# Mutations in a minibinder designed against an MSBL1 Nudix hydrolase domain

## Sequences and site

Target, a Nudix hydrolase domain-containing protein from candidate division MSBL1 (possibly a single domain of it): MVGASAIVQKNTTHTLLVKRLNDPEKGKWALPGGKVDYGETVKQAAIREVKEETNIDIRLVKLLGHYDIIDDGYHYVTICYRGIPKNADIIAGSDVEKAKWISSDNLKQISLTSTTRKALTDNHII

Starting design, a helical minibinder of 77 residues: DKEEILADILPKFYLAVSDEKKAAGKPVSGEELDADVKKAIESGKYAKALTPEEAKVLEEVKTDKNLAKLLDEMMSQ

Predicted structure:
Amino acid sequence: MVGASAIVQKNTTHTLLVKRLNDPEKGKWALPGGKVDYGETVKQAAIREVKEETNIDIRLVKLLGHYDIIDDGYHYVTICYRGIPKNADIIAGSDVEKAKWISSDNLKQISLTSTTRKALTDNHII
Amino acid sequence: DKEEILADILPKFYLAVSDEKKAAGKPVSGEELDADVKKAIESGKYAKALTPEEAKVLEEVKTDKNLAKLLDEMMSQ
């Protein structure tokens, strides 16, 4: 399975995250993202998923990398981009528990999915 | 890395313009928002929110064709 995700910051210290509603890693904080739908590009999926989960419109500016998610019954790769937010007013989508702008200091204190922790570390946010 | 600095600059303009349009009761649309952000950058509106490094890179856009193209691509798609 192929997914798309984005690192979205409204300033150098606040990052857009969603609290997962479903397994795997239910209740942990993750980058917004999800599966690529049939007929859309990976970039279109990243933009759509961020909008659906958080109500934030973004412009993708850089491919950052990819991360494997391998768990019982799941084998998934997410393509991660850097996105620029065009608005900041969050409305959490029905498929996430919460959506928030989270400061870099607070990122060290919350429970992140393993791939989100790695992506944020690789990009020097934590 | 000037690309990363431009990526830090753009949210400052987008969010400021978006907030101003919302406060004025105006619609916040993609094409109109992008155009208003471009005008704000060109006029120097909100420039006080920029770090000295950000201000320097944004000034370089005026004379560096590669930076100008990169900024235009970040805003135009």
């Amino acid at each position: 399975m192929v997914g798309a995700s984005a690192i979205v910051q409204k300033n150098t210290t606040h990052t857009l995250l969603v609290k997962r509603l479903n397994d795997p890693e239910k209740g942990k904080w993750a980058l917004p993202g999800g599966k690529v739908d049939y007929g859309e590009t990976v970039k279109q999926a990243a933009i759509r998923e961020v909008k659906e989960e958080t109500n934030i419109d973004i412009r993708l500016v850089k491919l950052l990398g990819h991360y494997d998610i391998i768990d019982d019954g799941y084998h998934y790769v997410t393509i991660c981009y850097r996105g620029i937010p065009k608005n900041a007013d969050i409305i959490a989508g029905s498929d996430v528990e919460k959506a928030k702008w989270i400061s870099s200091d607070n990122l060290k204190q919350i429970s992140l999915t393993s791939t989100t922790r790695k992506a944020l570390t690789d990009n020097h946010i934590i | 890395d000037k690309e990363e600095i431009l990526a830090d600059i753009l949210p400052k303009f987008y969010l400021a313009v978006s907030d101003e349009k919302k406060a004025a009761g105006k619609p916040v649309s993609g094409e109109e928002l992008d155009a208003d952000v471009k005008k704000a950058i060109e006029s120097g509106k909100y420039a006080k929110a920029l770090t000295p490094e950000e201000a320097k890179v944004l000034e370089e856009v005026k004379t560096d064709k590669n930076l100008a193209k990169l900024l235009d691509e970040m805003m135009s798609q």

The site on the target combines strand residues (Arg59, Val61, Lys62, Arg82, Ile84, Pro85) with loops running from Gln9 to Thr12 and from Lys86 to Asp89. Binder helix 1 lies across it, with Leu10, Pro11, Tyr14 and Leu15 supplying the packing. Binder Glu4, Asp8 and Lys22 form salt bridges with target Lys62, Arg82 and Asp89, respectively. From helix 2, Asp34 pairs with target Lys86, and from helix 4, Met74 rests on target Val61.

All structures and outcomes here come from prediction, and none has been measured in an assay. Each mutant is built from the best design so far and compared with it, and mutations are carried forward only where stated.

## The middle of helix 1 and the Lys86 loop

The first mutant changes binder leucine 15 to tryptophan and leucine 33 to methionine. It ranks far worse than the starting design. Leu15 sits against target Lys10, Lys86, Asn87 and Ala88, whereas Leu33, in helix 2, only grazes Lys86. The mutant cannot be placed reliably on the target. A bulky indole may not fit between the loops, but the effects of the two mutations cannot be separated.

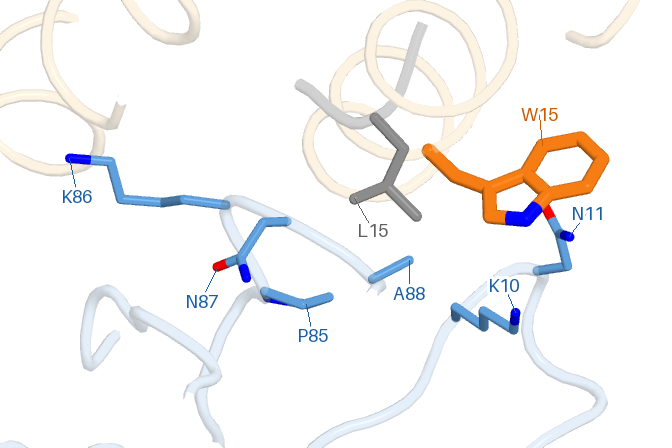
Leucine 15 to tryptophan near target Lys10 and Lys86 to Ala88, with the old side chain in gray, the new one in orange and target residues in blue. Throughout, dashed lines are the polar contacts of just the one model drawn; the text goes by what most predictions agree on, which may be fewer bonds.

With binder tyrosine 14 changed to methionine, the modelled interaction gets much weaker. The tyrosine packs against target Lys86, and without it the prediction settles on no trustworthy arrangement. A flexible thioether is probably a poor substitute for a flat ring as a support for the lysine's hydrocarbon chain.

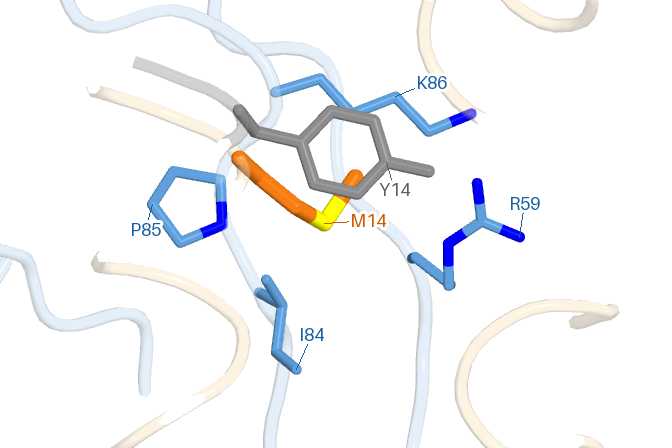
Tyrosine 14 to methionine, with target Arg59, Ile84, Pro85 and Lys86.

Changing tyrosine 14 to arginine is predicted to destabilize the complex severely. Again the binder's position is uncertain. Besides removing the ring, the mutation brings a positive charge next to target Lys86, which could add repulsion to the loss of packing.

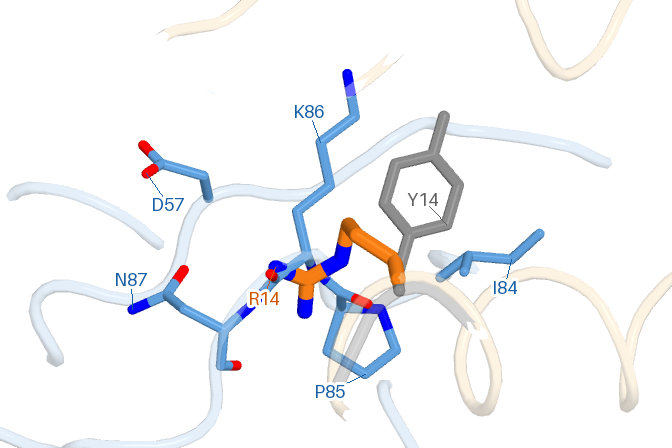
Tyrosine 14 to arginine, laid onto the earlier design's pose, with target Asp57 and Ile84 to Asn87.

## Helix 1 over Ile84

When binder proline 11 is changed to valine, the modelled interface improves. Valine keeps the proline's contacts with target Ile84 and Pro85 and also reaches Lys10. Nearby, binder Tyr14 gains a hydrogen bond to target Arg59. Valine is still compact and nonpolar, but it restores the backbone NH that proline lacks, so the gain may reflect a more regular helix as well as broader packing. Val11 is carried forward.

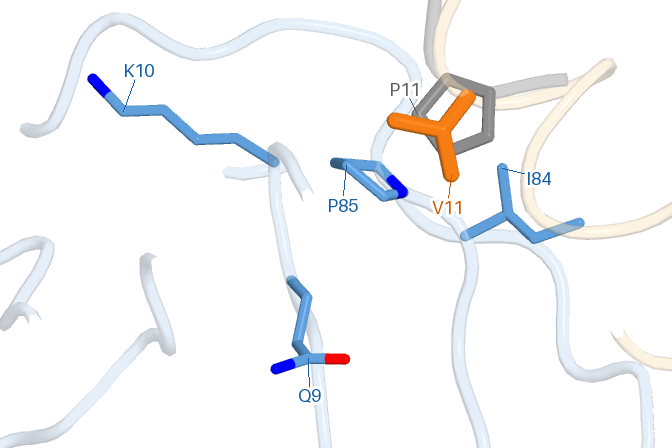
Proline 11 to valine, with target Gln9, Lys10, Ile84 and Pro85.

Changing binder alanine 7 to methionine is predicted to stabilize the complex. Alanine touches only target Ile84, while methionine extends over Val61 and Arg82 too. Binder Glu4 gains a salt bridge with target Arg82, although binder Leu10 loses contact with Ile84. The longer side chain appears to cover a nonpolar patch on the strands that a methyl group leaves open. The best design so far now carries Met7 and Val11.

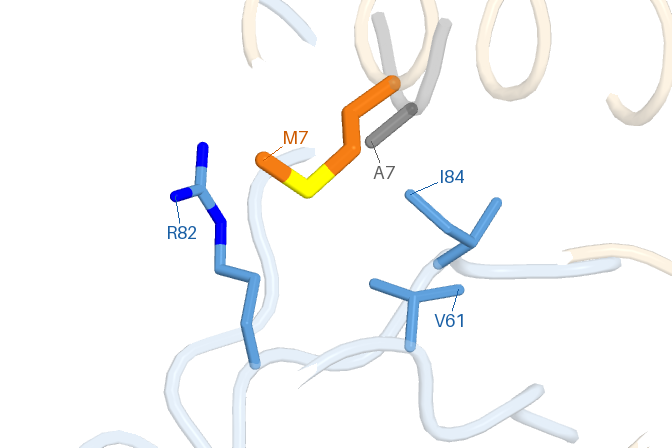
Alanine 7 to methionine, with target Val61, Arg82 and Ile84.

## Contacts with Arg59, Lys86 and Asp89

The mutant with binder aspartate 34 changed to tyrosine ranks far worse. In the best design so far, this helix 2 carboxylate forms salt bridges with both target Arg59 and Lys86. The tyrosine mutant has no dependable placement, plausibly because a large, neutral ring cannot balance these positive charges.

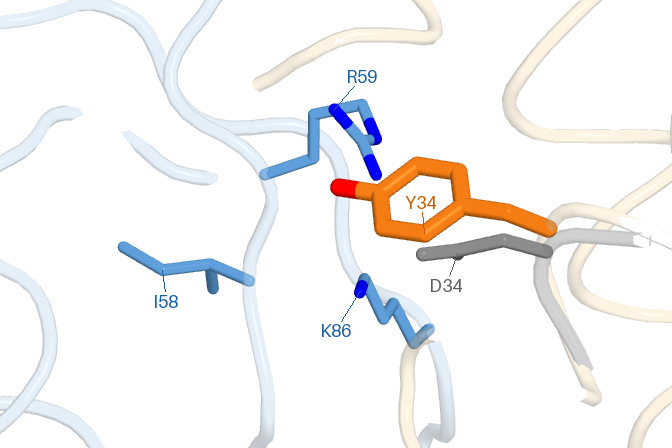
Aspartate 34 to tyrosine, laid onto the earlier design's pose, with target Ile58, Arg59 and Lys86.

Binder aspartate 34 to asparagine is next combined with methionine 74 to glycine, and the modelled interface deteriorates sharply. Asn34 offers a hydrogen bond to target Lys86 in place of the salt bridges, and Gly74 gives up the methionine's packing on target Val61. Target Arg59 now hydrogen-bonds to the binder backbone at Leu70, Leu71 and Gly74, releasing binder Tyr14 and Met75. The salt bridge from binder Glu3 to target Lys62 also disappears. Lost charge and lost packing could each contribute, and this mutant does not distinguish them.

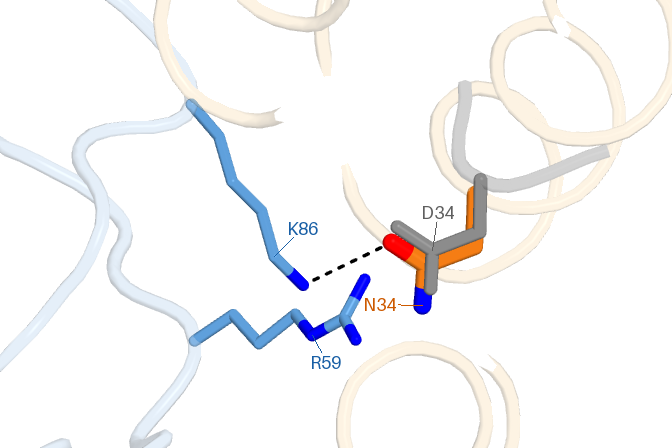
Aspartate 34 to asparagine, with target Arg59 and Lys86.

Changing binder lysine 22 to phenylalanine makes the modelled interaction much weaker. Lys22, far along helix 1, forms a salt bridge with target Asp89, and the mutant yields no reliable model of the complex. A nonpolar ring cannot pair with a carboxylate, which suggests that the charge helps hold this end of the helix.

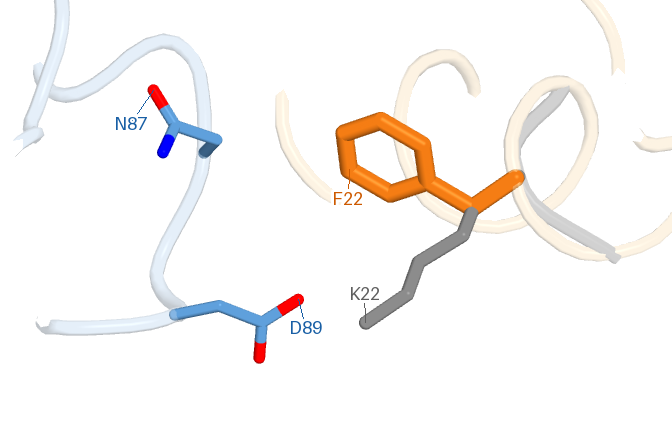
Lysine 22 to phenylalanine, laid onto the earlier design's pose, with target Asn87 and Asp89.

With binder tyrosine 14 changed to phenylalanine, the design ranks worse. The ring still packs on target Ile84 and Lys86, but the hydrogen bond to Arg59 is gone. Since the side chains differ only by a hydroxyl group, that bond probably makes a useful contribution of its own.

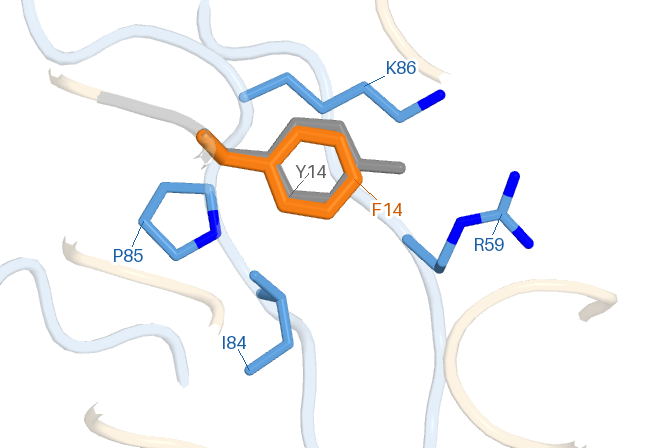
Tyrosine 14 to phenylalanine, with target Arg59, Ile84, Pro85 and Lys86.

Changing binder methionine 75 to glutamate leaves the modelled interface about as good as before. Both versions of this helix 4 residue hydrogen-bond to target Arg59 through the backbone, which may explain why the side chain matters little. The new carboxylate forms no salt bridge with the arginine, and Met75 stays.

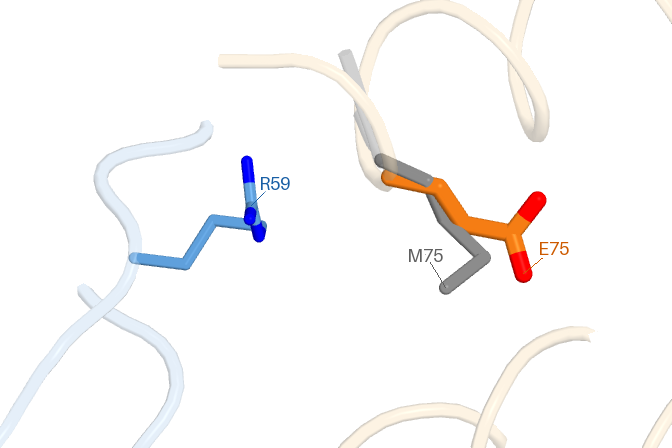
Methionine 75 to glutamate, with target Arg59.

## Around Ile84 to Ala88

The mutant with binder leucine 15 changed to methionine ranks about the same as the best design so far. Leucine packs on target Lys10, Asn87 and Ala88, whereas methionine shifts to Pro85, Lys86 and Asn87. Elsewhere, binder Met7 leaves target Ile84, Val11 leaves Pro85, and the backbone of Gln77 loses a hydrogen bond to Arg59. A nonpolar side chain of similar size seems to be accommodated without net benefit, and Leu15 is retained.

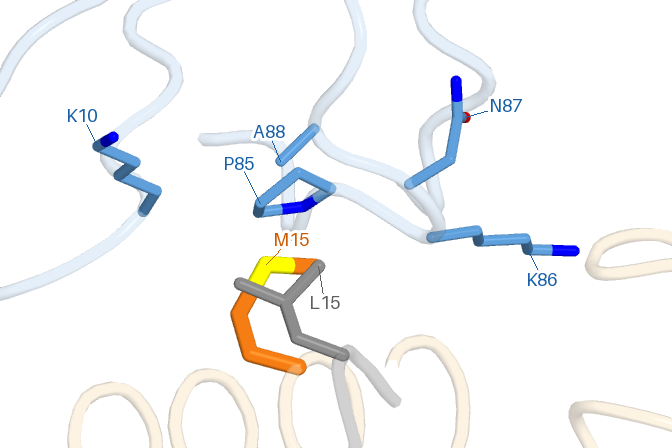
Leucine 15 to methionine, with target Lys10 and Pro85 to Ala88.

Changing leucine 15 to arginine is predicted to destabilize the complex greatly. The leucine's seat between the loops gives way to an uncertain placement of the whole binder. A long, charged side chain likely suits this packing site poorly, particularly with target Lys10 and Lys86 nearby.

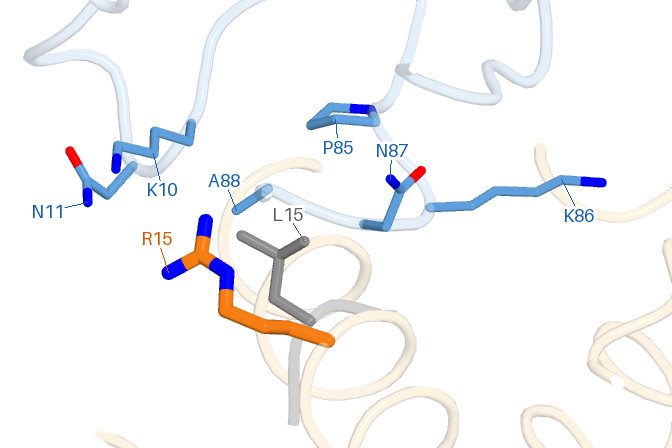
Leucine 15 to arginine, with target Lys10, Asn11 and Pro85 to Ala88.

Binder tyrosine 14 to methionine is tested again, now alongside Met7 and Val11, and the modelled interaction gets much weaker. Methionine reaches target Ile84 and Lys86 but makes no hydrogen bond to Arg59. Binder Leu10 returns to Ile84 as Met7 leaves it, and the salt bridges from binder Glu4 to target Arg82 and from binder Asp34 to target Lys86 are lost. The penalty exceeds that of phenylalanine, suggesting that the rigid ring matters in addition to the hydroxyl.

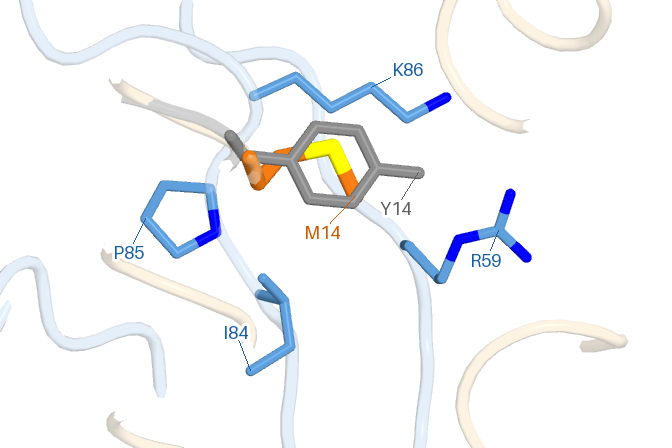
Tyrosine 14 to methionine, with target Arg59, Ile84, Pro85 and Lys86.

When binder aspartate 34 is changed to valine, the modelled interface deteriorates badly. Valine cannot replace the salt bridges to target Arg59 and Lys86, and no credible arrangement emerges. It is much smaller than tyrosine, so bulk alone is an unlikely explanation at this position. What all the Asp34 mutants share is the loss of negative charge.

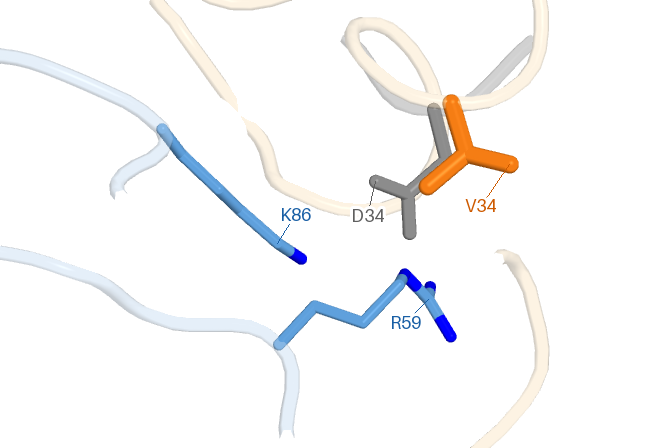
Aspartate 34 to valine, laid onto the earlier design's pose, with target Arg59 and Lys86.

## Helix 1 along the target loops

Changing binder aspartate 8 to glutamine together with serine 18 to aspartate makes the modelled interaction stronger. By this stage Asp8 no longer pairs with target Arg82 and only brushes Thr12, against which the longer glutamine packs. Ser18 hydrogen-bonds to the backbone of target Lys86, whereas Asp18 packs on Asn87 and lies near the like charge of Asp89. The new packing may help, but the contacts do not clearly account for the gain, and neither mutation can be credited alone. Both are carried forward.

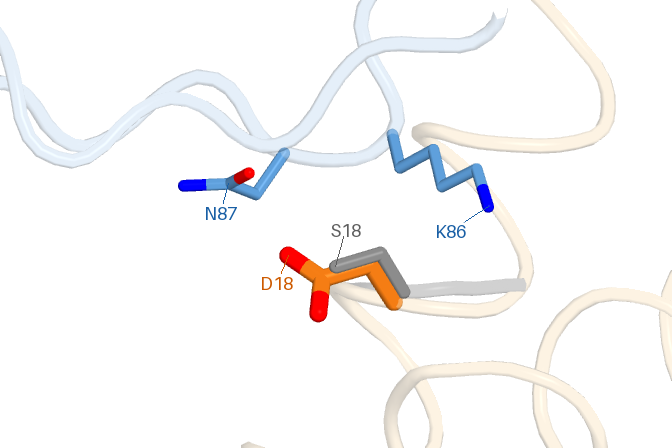
Serine 18 to aspartate, with target Lys86 and Asn87.

With binder leucine 15 changed to glutamate, the design ranks far worse. Packing on target Lys10, Asn87 and Ala88 shrinks to a marginal contact with Asn11, and binder Asp18 is no longer close to target Asp89. Since both charges fare poorly at position 15 while methionine is tolerated, the site appears to need nonpolar packing.

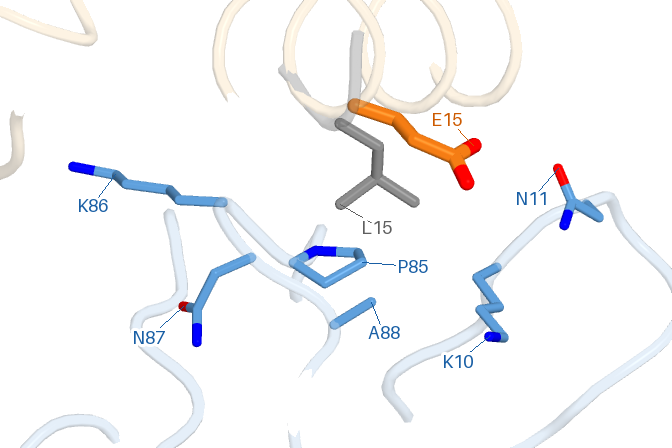
Leucine 15 to glutamate, with target Lys10, Asn11 and Pro85 to Ala88.

## The resulting complex

The best design overall carries Met7, Gln8, Val11 and Asp18, all in helix 1. It ranks far better than the starting design, and its interface is predicted with confidence.

Final design: DKEEILMQILVKFYLAVDDEKKAAGKPVSGEELDADVKKAIESGKYAKALTPEEAKVLEEVKTDKNLAKLLDEMMSQ

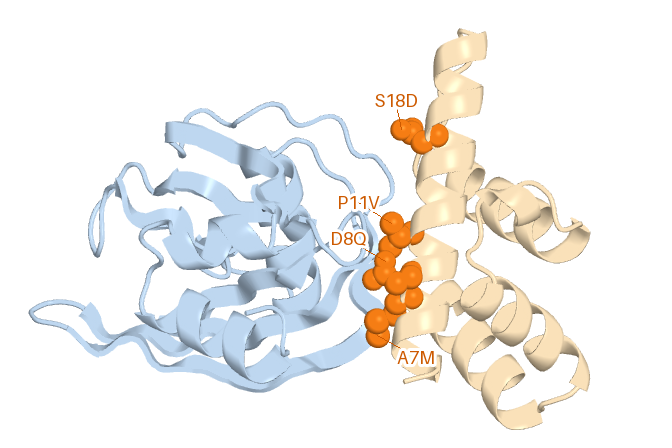
The whole final complex, with the target in pale blue, the binder in pale orange and side chains that differ from the start as orange spheres.

## What this target wants from a binder

The predictions favor a helix that lays a nonpolar stripe across the strands and into the loops. At binder position 7 they prefer long, flexible methionine to alanine, covering target Val61, Arg82 and Ile84. At position 11 they prefer valine to proline, against Lys10, Ile84 and Pro85. Position 15 suits leucine or methionine. Position 14 is best served by tyrosine, whose ring packs on Ile84 and Lys86 while its hydroxyl reaches Arg59.

Around this stripe, the models favor complementary charges: binder Asp34 between target Arg59 and Lys86, and binder Lys22 opposite target Asp89. Binder Glu3 and Glu4 also pair with target Lys62 and Arg82, though neither is tested by mutation. Gln8 and Asp18 are supported only as a pair, and position 75, which binds through its backbone, tolerates glutamate.

The predictions argue against replacing Tyr14, putting a charge at position 15, or trading Asp34 or Lys22 for a hydrophobic residue. Tryptophan at 15 and glycine at 74 also warrant caution, although each appears only alongside another mutation.